The surface covered by this binder, on the archaeal 50S ribosomal protein L20, is made of loops near the target's amino terminus and a neighboring stretch of helix and loop. It presents aromatic and aliphatic side chains, exposed backbone and several charges, most of them positive. The binder is a nanobody of 118 residues.

Target sequence: MPSKSEPRKWARVAPGKLYGWHKDMPQAKRWTLISRAVKRDSYATIVRRLNQLRNLTKDRGTKAIAAKDMAYLKKKFKK

Starting nanobody: QVQLQESGGGLVQPGGSLRLSCIASGRTLDDYRMGWFRQVPGKERTFVSGIYWGVGKAYYVNSVKGRFTISRDRAKNTVYLQMNSLKPEDTAVYYCAAQDLATYTEYWGQGTQVTVSS

Folding the sequences together gives this model.
Amino acid sequence: MPSKSEPRKWARVAPGKLYGWHKDMPQAKRWTLISRAVKRDSYATIVRRLNQLRNLTKDRGTKAIAAKDMAYLKKKFKK
Amino acid sequence: QVQLQESGGGLVQPGGSLRLSCIASGRTLDDYRMGWFRQVPGKERTFVSGIYWGVGKAYYVNSVKGRFTISRDRAKNTVYLQMNSLKPEDTAVYYCAAQDLATYTEYWGQGTQVTVSS
């Protein structure tokens, strides 16, 4: 249940402006989301955000899925 | 699905100390950061301090560095804000917040009043 108000800011950008990406999503949905995010913001930006998330969490599933999705983006967008 | 409850606010004199607590329930916090915000009537809520729950890395706005310390206790699912050397300008309602680092989903407590006055 989200709160009634949006935060103004957290003084630092969260790593995950990833447009709804989550480790528990089906792979096809995750890959569609991050591919579209690359087109909006850039490959370098989205890979950096996934890597920041990987480095700031202790959730092993999130770490593994973020790494997997970074590898997918590299294959798709970096020849 | 994360519920947050603050406590520990009160009235203190300038130079005094308070420790705020925020207990979280509902899910694990490893993908979250938690933080404290404060609000003075008639103004927007402003960020005070944050902590990445998983790795425990803390950060602060400049006006509270050296005076405030954020910490967490994983066993109790609790975030603390130790506030030392309090000033009248620290008077506000303090809110605990949690944000999923990937989805930006946010949860908020109801706030606890801190009043610094002689």

Residues are numbered sequentially along each chain, without an antibody numbering scheme. All structures and binding effects here are predicted from computer-built interfaces, and none is measured. Each mutant is made from the best design so far, called the reference, and is compared with it.

V55Y and T103S alter two loops of the starting design. The binder's Val55, in CDR2, rests against target Leu56, and its Thr103, in CDR3, against target His22. The variant is predicted to lose affinity. It has no reliable modelled position on the target, so the effect of the added ring cannot be separated from that of the missing methyl group.

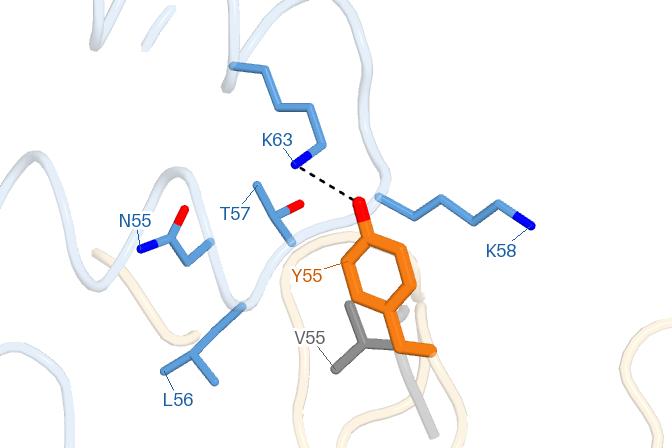
V55Y near target Leu56 and Lys58, with the old side chain gray, the new one orange and target residues blue. Dashes in these pictures mark polar contacts in a single prediction; the description keeps to bonds found in a majority of the models.

Y52R and G54Y both fall in CDR2, where Tyr52 lies against target Leu56 and Gly54 grazes Leu56 and Lys58. The predicted result is a severe impairment, and the binding geometry becomes uncertain. Arginine may be unwelcome on a basic surface, or tyrosine may need more room than glycine leaves.

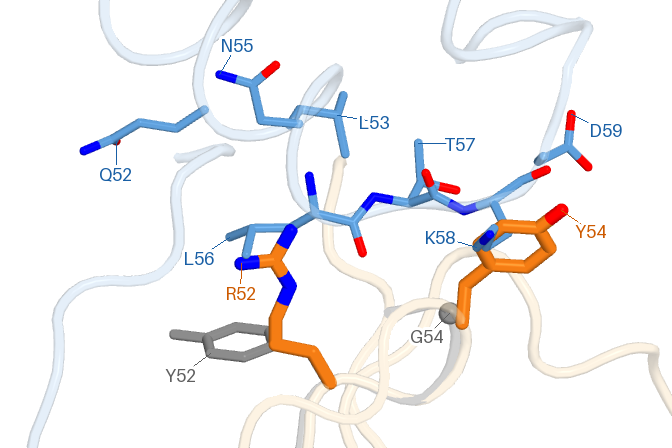
Y52R and G54Y laid onto the reference pose, beside target Leu56, Thr57 and Lys58.

R33N is paired with Y107K. Arg33 of CDR1 touches target Trp10 and Ala14 and hydrogen-bonds to the backbone of Arg12, while Tyr107 of CDR3 has no lasting contact. This mutant is expected to bind far less avidly than the reference. No dependable complex emerges. Asparagine is probably too short to do the arginine's work, although the new lysine may also contribute.

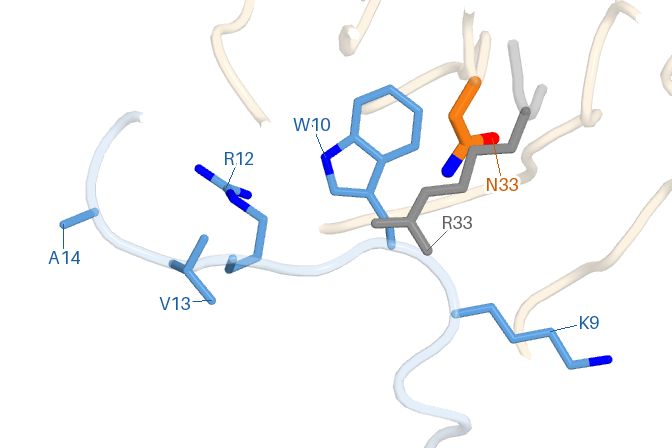
R33N with target Trp10, Arg12 and Ala14.

G35L and Y104D change a CDR1 glycine that just reaches target Trp10 and a CDR3 tyrosine that lies along target Ala14, Gly16 and Lys17, hydrogen-bonding to the backbone of Ala14 and Lys17. The pair appears to impair predicted binding. The model settles on no clear arrangement, and either crowding of Trp10 or removal of the tyrosine ring could be responsible.

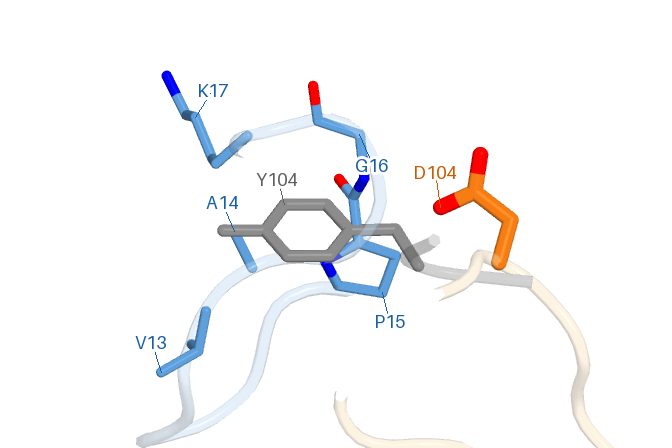
Y104D beside the target loop from Val13 to Lys17.

A102I enlarges a CDR3 alanine that only brushes target Gly16, Leu18, Trp21 and Leu53. For predicted binding the substitution is beneficial, and the mutant becomes the reference. Ile102 nestles against target Trp21, His22 and Leu53, apparently filling a largely nonpolar hollow that alanine leaves open.

Other binder residues adjust. Thr103 leaves target His22, Leu101 loses its backbone hydrogen bond with Gly16, Tyr104 trades a bond to the Ala14 backbone for one to Gly16, and Val55 reaches Lys58.

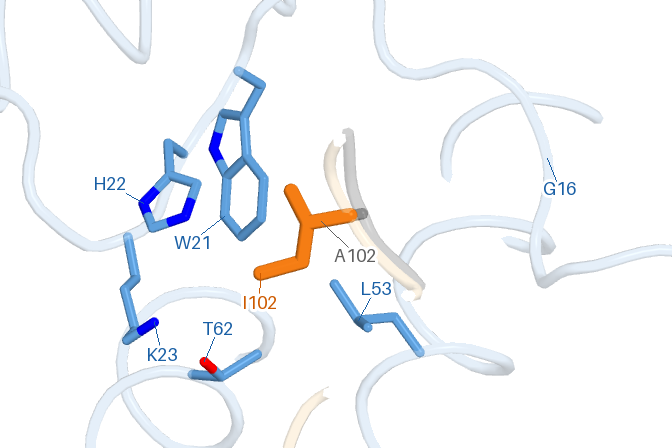
A102I among target Trp21, His22 and Leu53.

D31S and R33Q replace two charged residues of CDR1. Asp31 forms a salt bridge with target Lys23 and hydrogen bonds with Thr57 and Thr62, despite lying against the like-charged Asp59. Arg33 still spans target Trp10, Arg12 and Ala14. With both substitutions the binder is predicted to bind much less avidly, and the model cannot place it with confidence. Shorter, neutral side chains presumably fail to reproduce one or both sets of interactions.

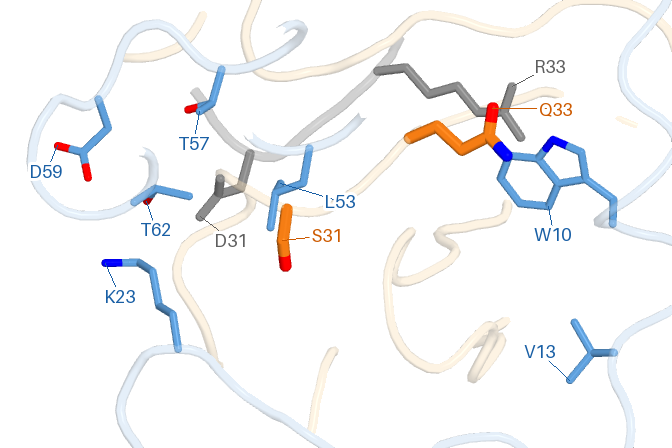
D31S and R33Q with target Trp10, Lys23, Thr57 and Thr62.

L101F puts a ring in CDR3 where leucine touches target Pro15. The variant is expected to lose affinity. Yet Phe101 keeps Pro15, adds target Leu53, Leu56 and Thr57, and restores the backbone bond with Gly16. The cost seems to fall elsewhere, as binder Asp31, Val55 and Ile102 lose their packing against target Asp59, Lys58 and His22, respectively. A larger side chain can gain contacts of its own while unsettling the rest of the interface.

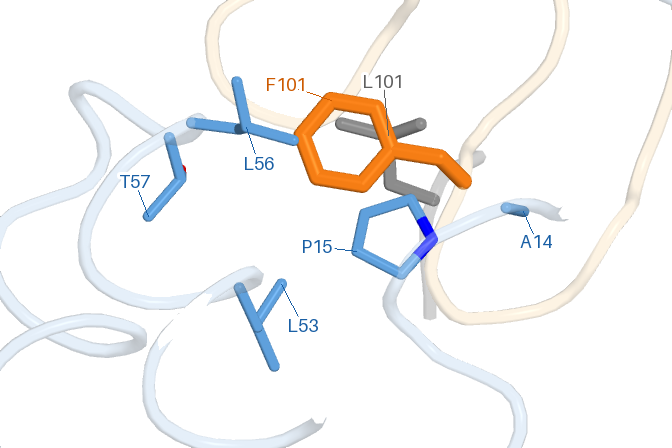
L101F with target Pro15, Leu53, Leu56 and Thr57.

G54K alters only the CDR2 glycine that skims target Leu56 and Lys58. A large impairment is probable, with no trustworthy modelled complex. Lysine would bring positive charge close to target Lys58, but the earlier mutant carrying a neutral tyrosine here also fared badly. Limited space, or a backbone shape that needs glycine, would fit both cases.

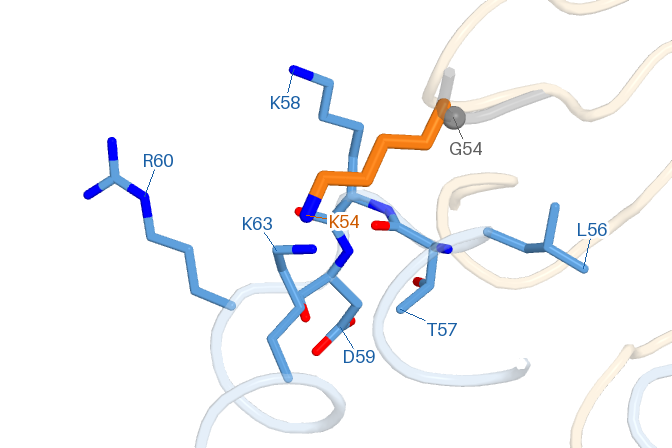
G54K laid onto the reference pose, near target Leu56, Lys58 and Arg60.

D31Y and I102L change the binder's salt-bridge partner for target Lys23 and the isoleucine seated against target Trp21, His22 and Leu53. By prediction, the mutant should bind far less avidly than the reference, and its placement is uncertain. Tyrosine removes a charge and adds bulk at a closely fitted polar site, which seems the greater disturbance, though leucine may share the blame.

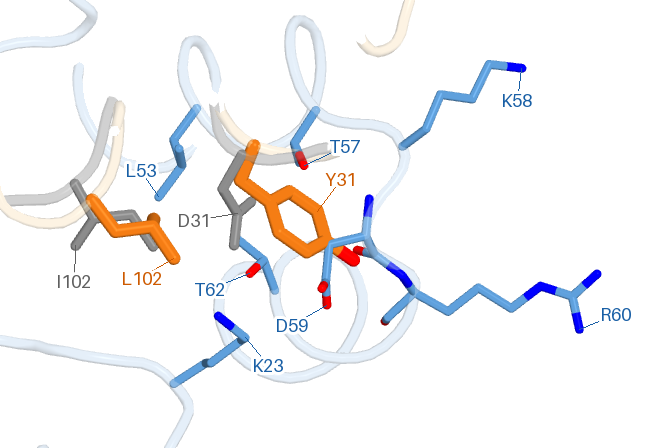
D31Y and I102L laid onto the reference pose, with target Lys23, Leu53, Thr57 and Thr62.

I102T keeps the branched shape of the residue touching target Trp21, His22 and Leu53, but makes it smaller and polar. In the model it appears to impair binding greatly. Thr102 retains Trp21 and Leu53 but loses His22, and binder Val55 parts from target Lys58. Like alanine, threonine probably underfills the hollow, and it also brings a hydroxyl into nonpolar surroundings.

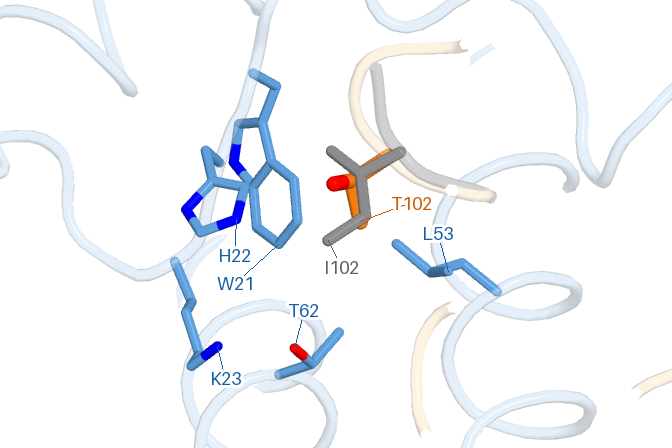
I102T with target Trp21, His22 and Leu53.

R33A and Y52F trim the arginine that meets target Trp10, Arg12 and Ala14 and remove the hydroxyl from the tyrosine beside target Leu56. For predicted binding the combination is strongly detrimental. Phe52 keeps Leu56 and adds Val13, but Ala33 touches only Trp10. Binder Tyr59 loses its hold on target Trp10 and Arg12, and Val55 loses Lys58. The missing arginine is the likelier cause, since its bond to the Arg12 backbone may steady that whole loop.

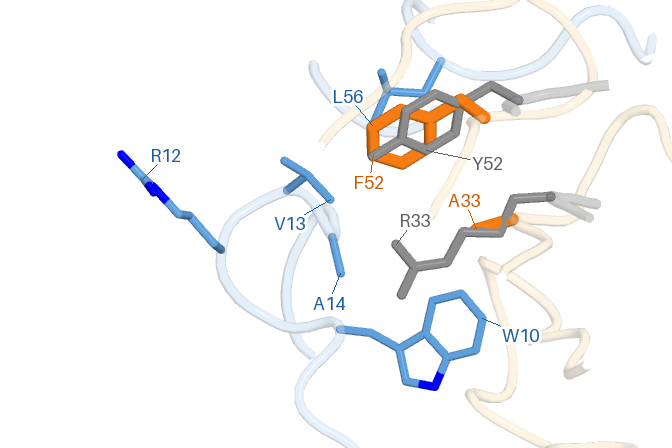
R33A and Y52F with target Trp10, Arg12, Val13, Ala14 and Leu56.

D31N neutralizes the aspartate held among target Lys23, Thr57, Asp59 and Thr62 with almost no change in size. As modelled, the binder may well bind much less avidly. Asn31 hydrogen-bonds to both threonines and now to Asp59, but the salt bridge is gone, and binder Asp30 and Val55 each lose an interaction with target Lys58. Pairing with Lys23 seems worth more than relief from the nearby negative charge, in keeping with the serine and tyrosine mutants.

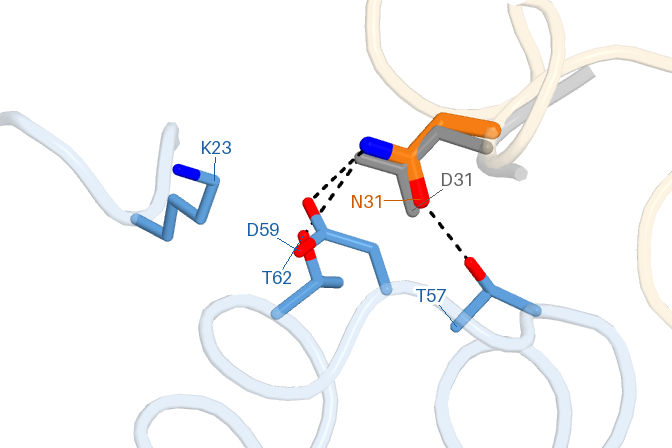
D31N with target Lys23, Thr57, Asp59 and Thr62.

A58T changes a CDR2 residue with no persistent target contact, and Y104Q replaces the ring that covers target Ala14 and Gly16 and bonds to the Gly16 backbone. The variant is predicted to gain affinity and becomes the reference. Gln104 hydrogen-bonds to the backbone of target Pro15 and Gly16 and touches Lys17. Binder Leu101 reaches target Leu56, while Tyr59 loses its bond to the Trp10 backbone. A flexible amide plausibly suits this exposed loop, but Thr58, though still out of contact, could help indirectly.

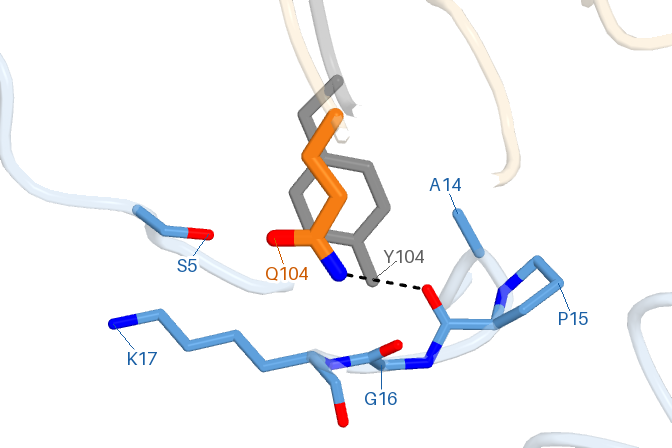
Y104Q beside target Ala14, Pro15, Gly16 and Lys17.

G35D places a carboxylate in CDR1 where glycine lightly meets target Trp10. The prediction is a probable large impairment, with no well-defined binding geometry. Binder Arg33, Phe37, Phe47, Ala97 and Gln99 gather around this tryptophan, and the glycine may simply leave room for it. That reading also fits the earlier mutant with leucine here.

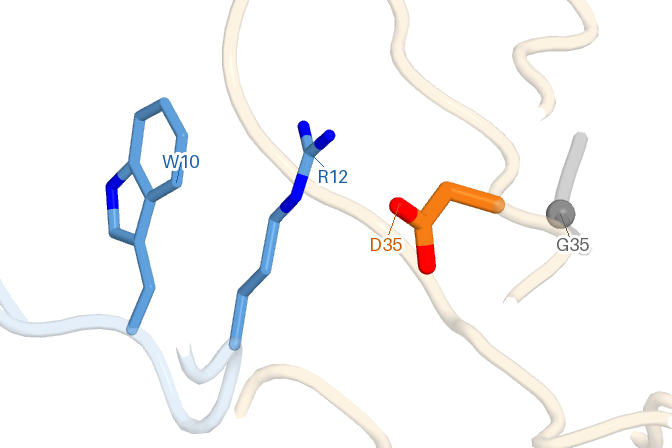
G35D near target Trp10 and Arg12.

Y52F and Y59F remove the hydroxyls from two CDR2 tyrosines, which lie against target Leu56 and Arg12, respectively. The mutant is expected to bind more avidly, and it becomes the reference. Phe52 now touches Arg12 and Ala14 as well as Leu56, and Phe59 adds Trp10, although binder Arg33 loses target Ala14 and Gln104 loses Lys17. Neither tyrosine was hydrogen-bonding to the target in the preceding reference, so the bare rings may fit closer at little cost. The result also points to R33A as the harmful partner in the earlier Y52F mutant.

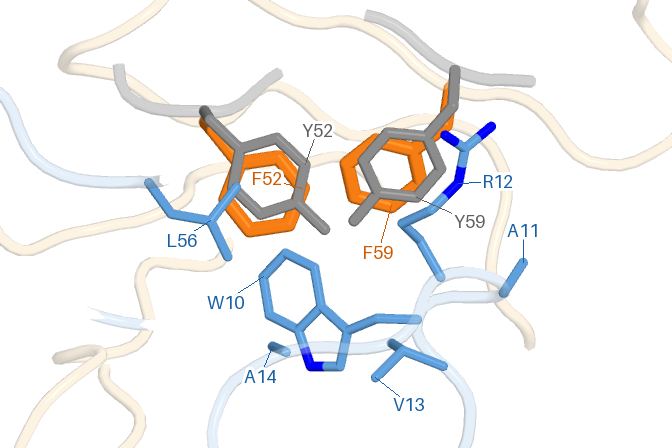
Y52F and Y59F with target Trp10, Arg12, Ala14 and Leu56.

T28S removes a methyl group from a CDR1 residue that makes no regular contact with the target. It appears to have essentially no effect on predicted binding, and the reference stands. Ser28 also stays clear of the interface, which probably explains the indifference.

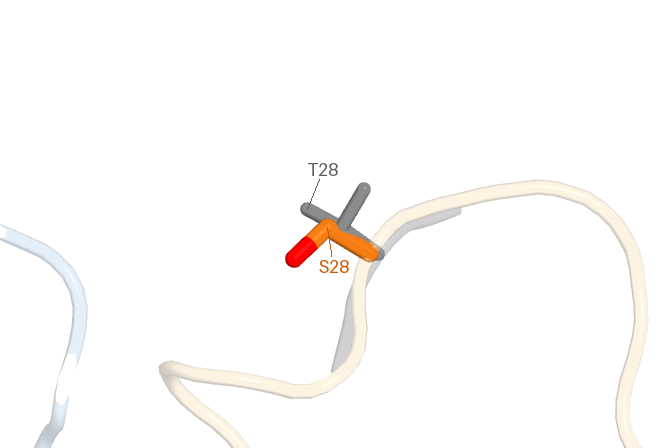
T28S, with no target residue close enough to be drawn.

D30L is combined with A98V. Asp30 of CDR1 lies against target Lys58 and Asp59 and makes hydrogen bonds involving the backbone with Thr57 and Lys58. Ala98 of CDR3 is at the fringe of target Trp10. For predicted binding the pair is highly detrimental, and no convincing complex forms. Leucine may suit the charged patch poorly, or valine may disturb the tryptophan's surroundings.

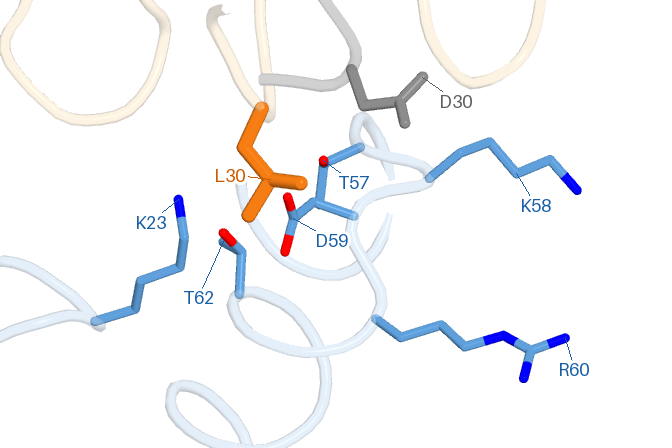
D30L laid onto the reference pose, beside target Thr57, Lys58 and Asp59.

F59Y restores a hydroxyl to the ring touching target Trp10 and Arg12, and I102L moves the branch of the side chain against target Trp21, His22 and Leu53. With these substitutions the binder is predicted to bind less avidly. Tyr59 keeps only Arg12, while Leu102 holds His22 and Leu53 but exchanges Trp21 for Thr62. Each gives up a target tryptophan, so either could account for the decline.

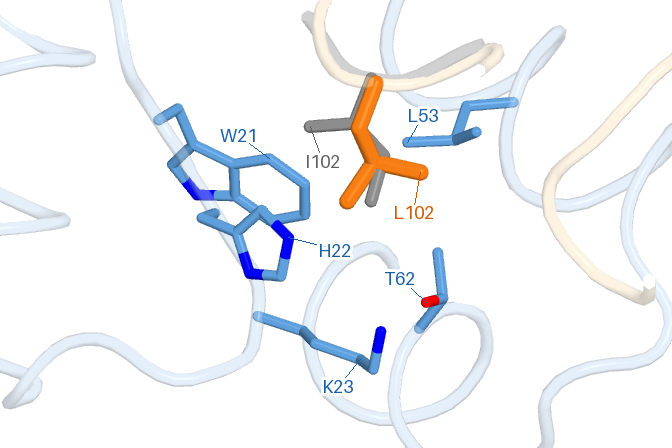
I102L with target Trp21, His22, Leu53 and Thr62.

The best design therefore carries Y52F, A58T, Y59F, A102I and Y104Q. It is predicted to bind far better than the starting nanobody, through a confidently modelled interface.

Final nanobody: QVQLQESGGGLVQPGGSLRLSCIASGRTLDDYRMGWFRQVPGKERTFVSGIFWGVGKTFYVNSVKGRFTISRDRAKNTVYLQMNSLKPEDTAVYYCAAQDLITQTEYWGQGTQVTVSS

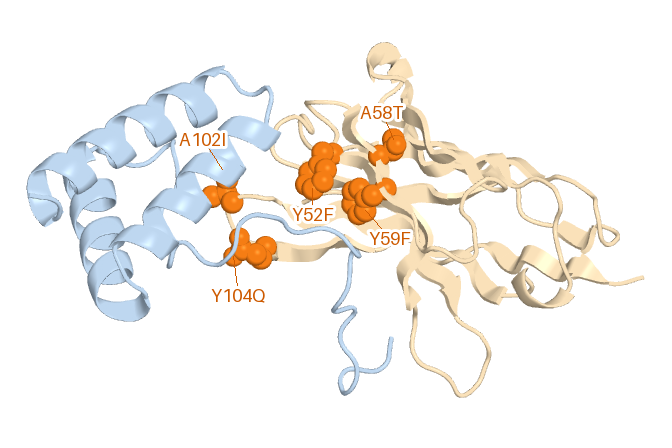
The whole final complex, with the target pale blue, the binder pale orange and the side chains that differ from the start as orange spheres.

The predictions favor a binder that encloses target Trp10, using Arg33, Phe37, Phe47, Phe59, Ala97 and Gln99, with a hydrogen bond from Glu106 and glycine at position 35. They favor isoleucine at 102 against target Trp21, His22 and Leu53, and aspartate at 31 opposite target Lys23. Around target Leu56 they favor moderate nonpolar side chains, namely Phe52, Val55 and Leu101. Glutamine at 104 suits the backbone at target Gly16, though it is tested only alongside Thr58, just as the gain from Phe52 and Phe59 belongs to the pair.

The clearest things to avoid are neutralizing binder Asp31, putting a small polar residue at 102, enlarging Leu101 to phenylalanine, and giving Gly35 or Gly54 a charged side chain. Paired substitutions also argue for keeping Asp30 and Arg33, and against bulk at either glycine. On this surface, the predicted gains come from closer fit that leaves the salt bridge and the space around the target's Trp10 intact.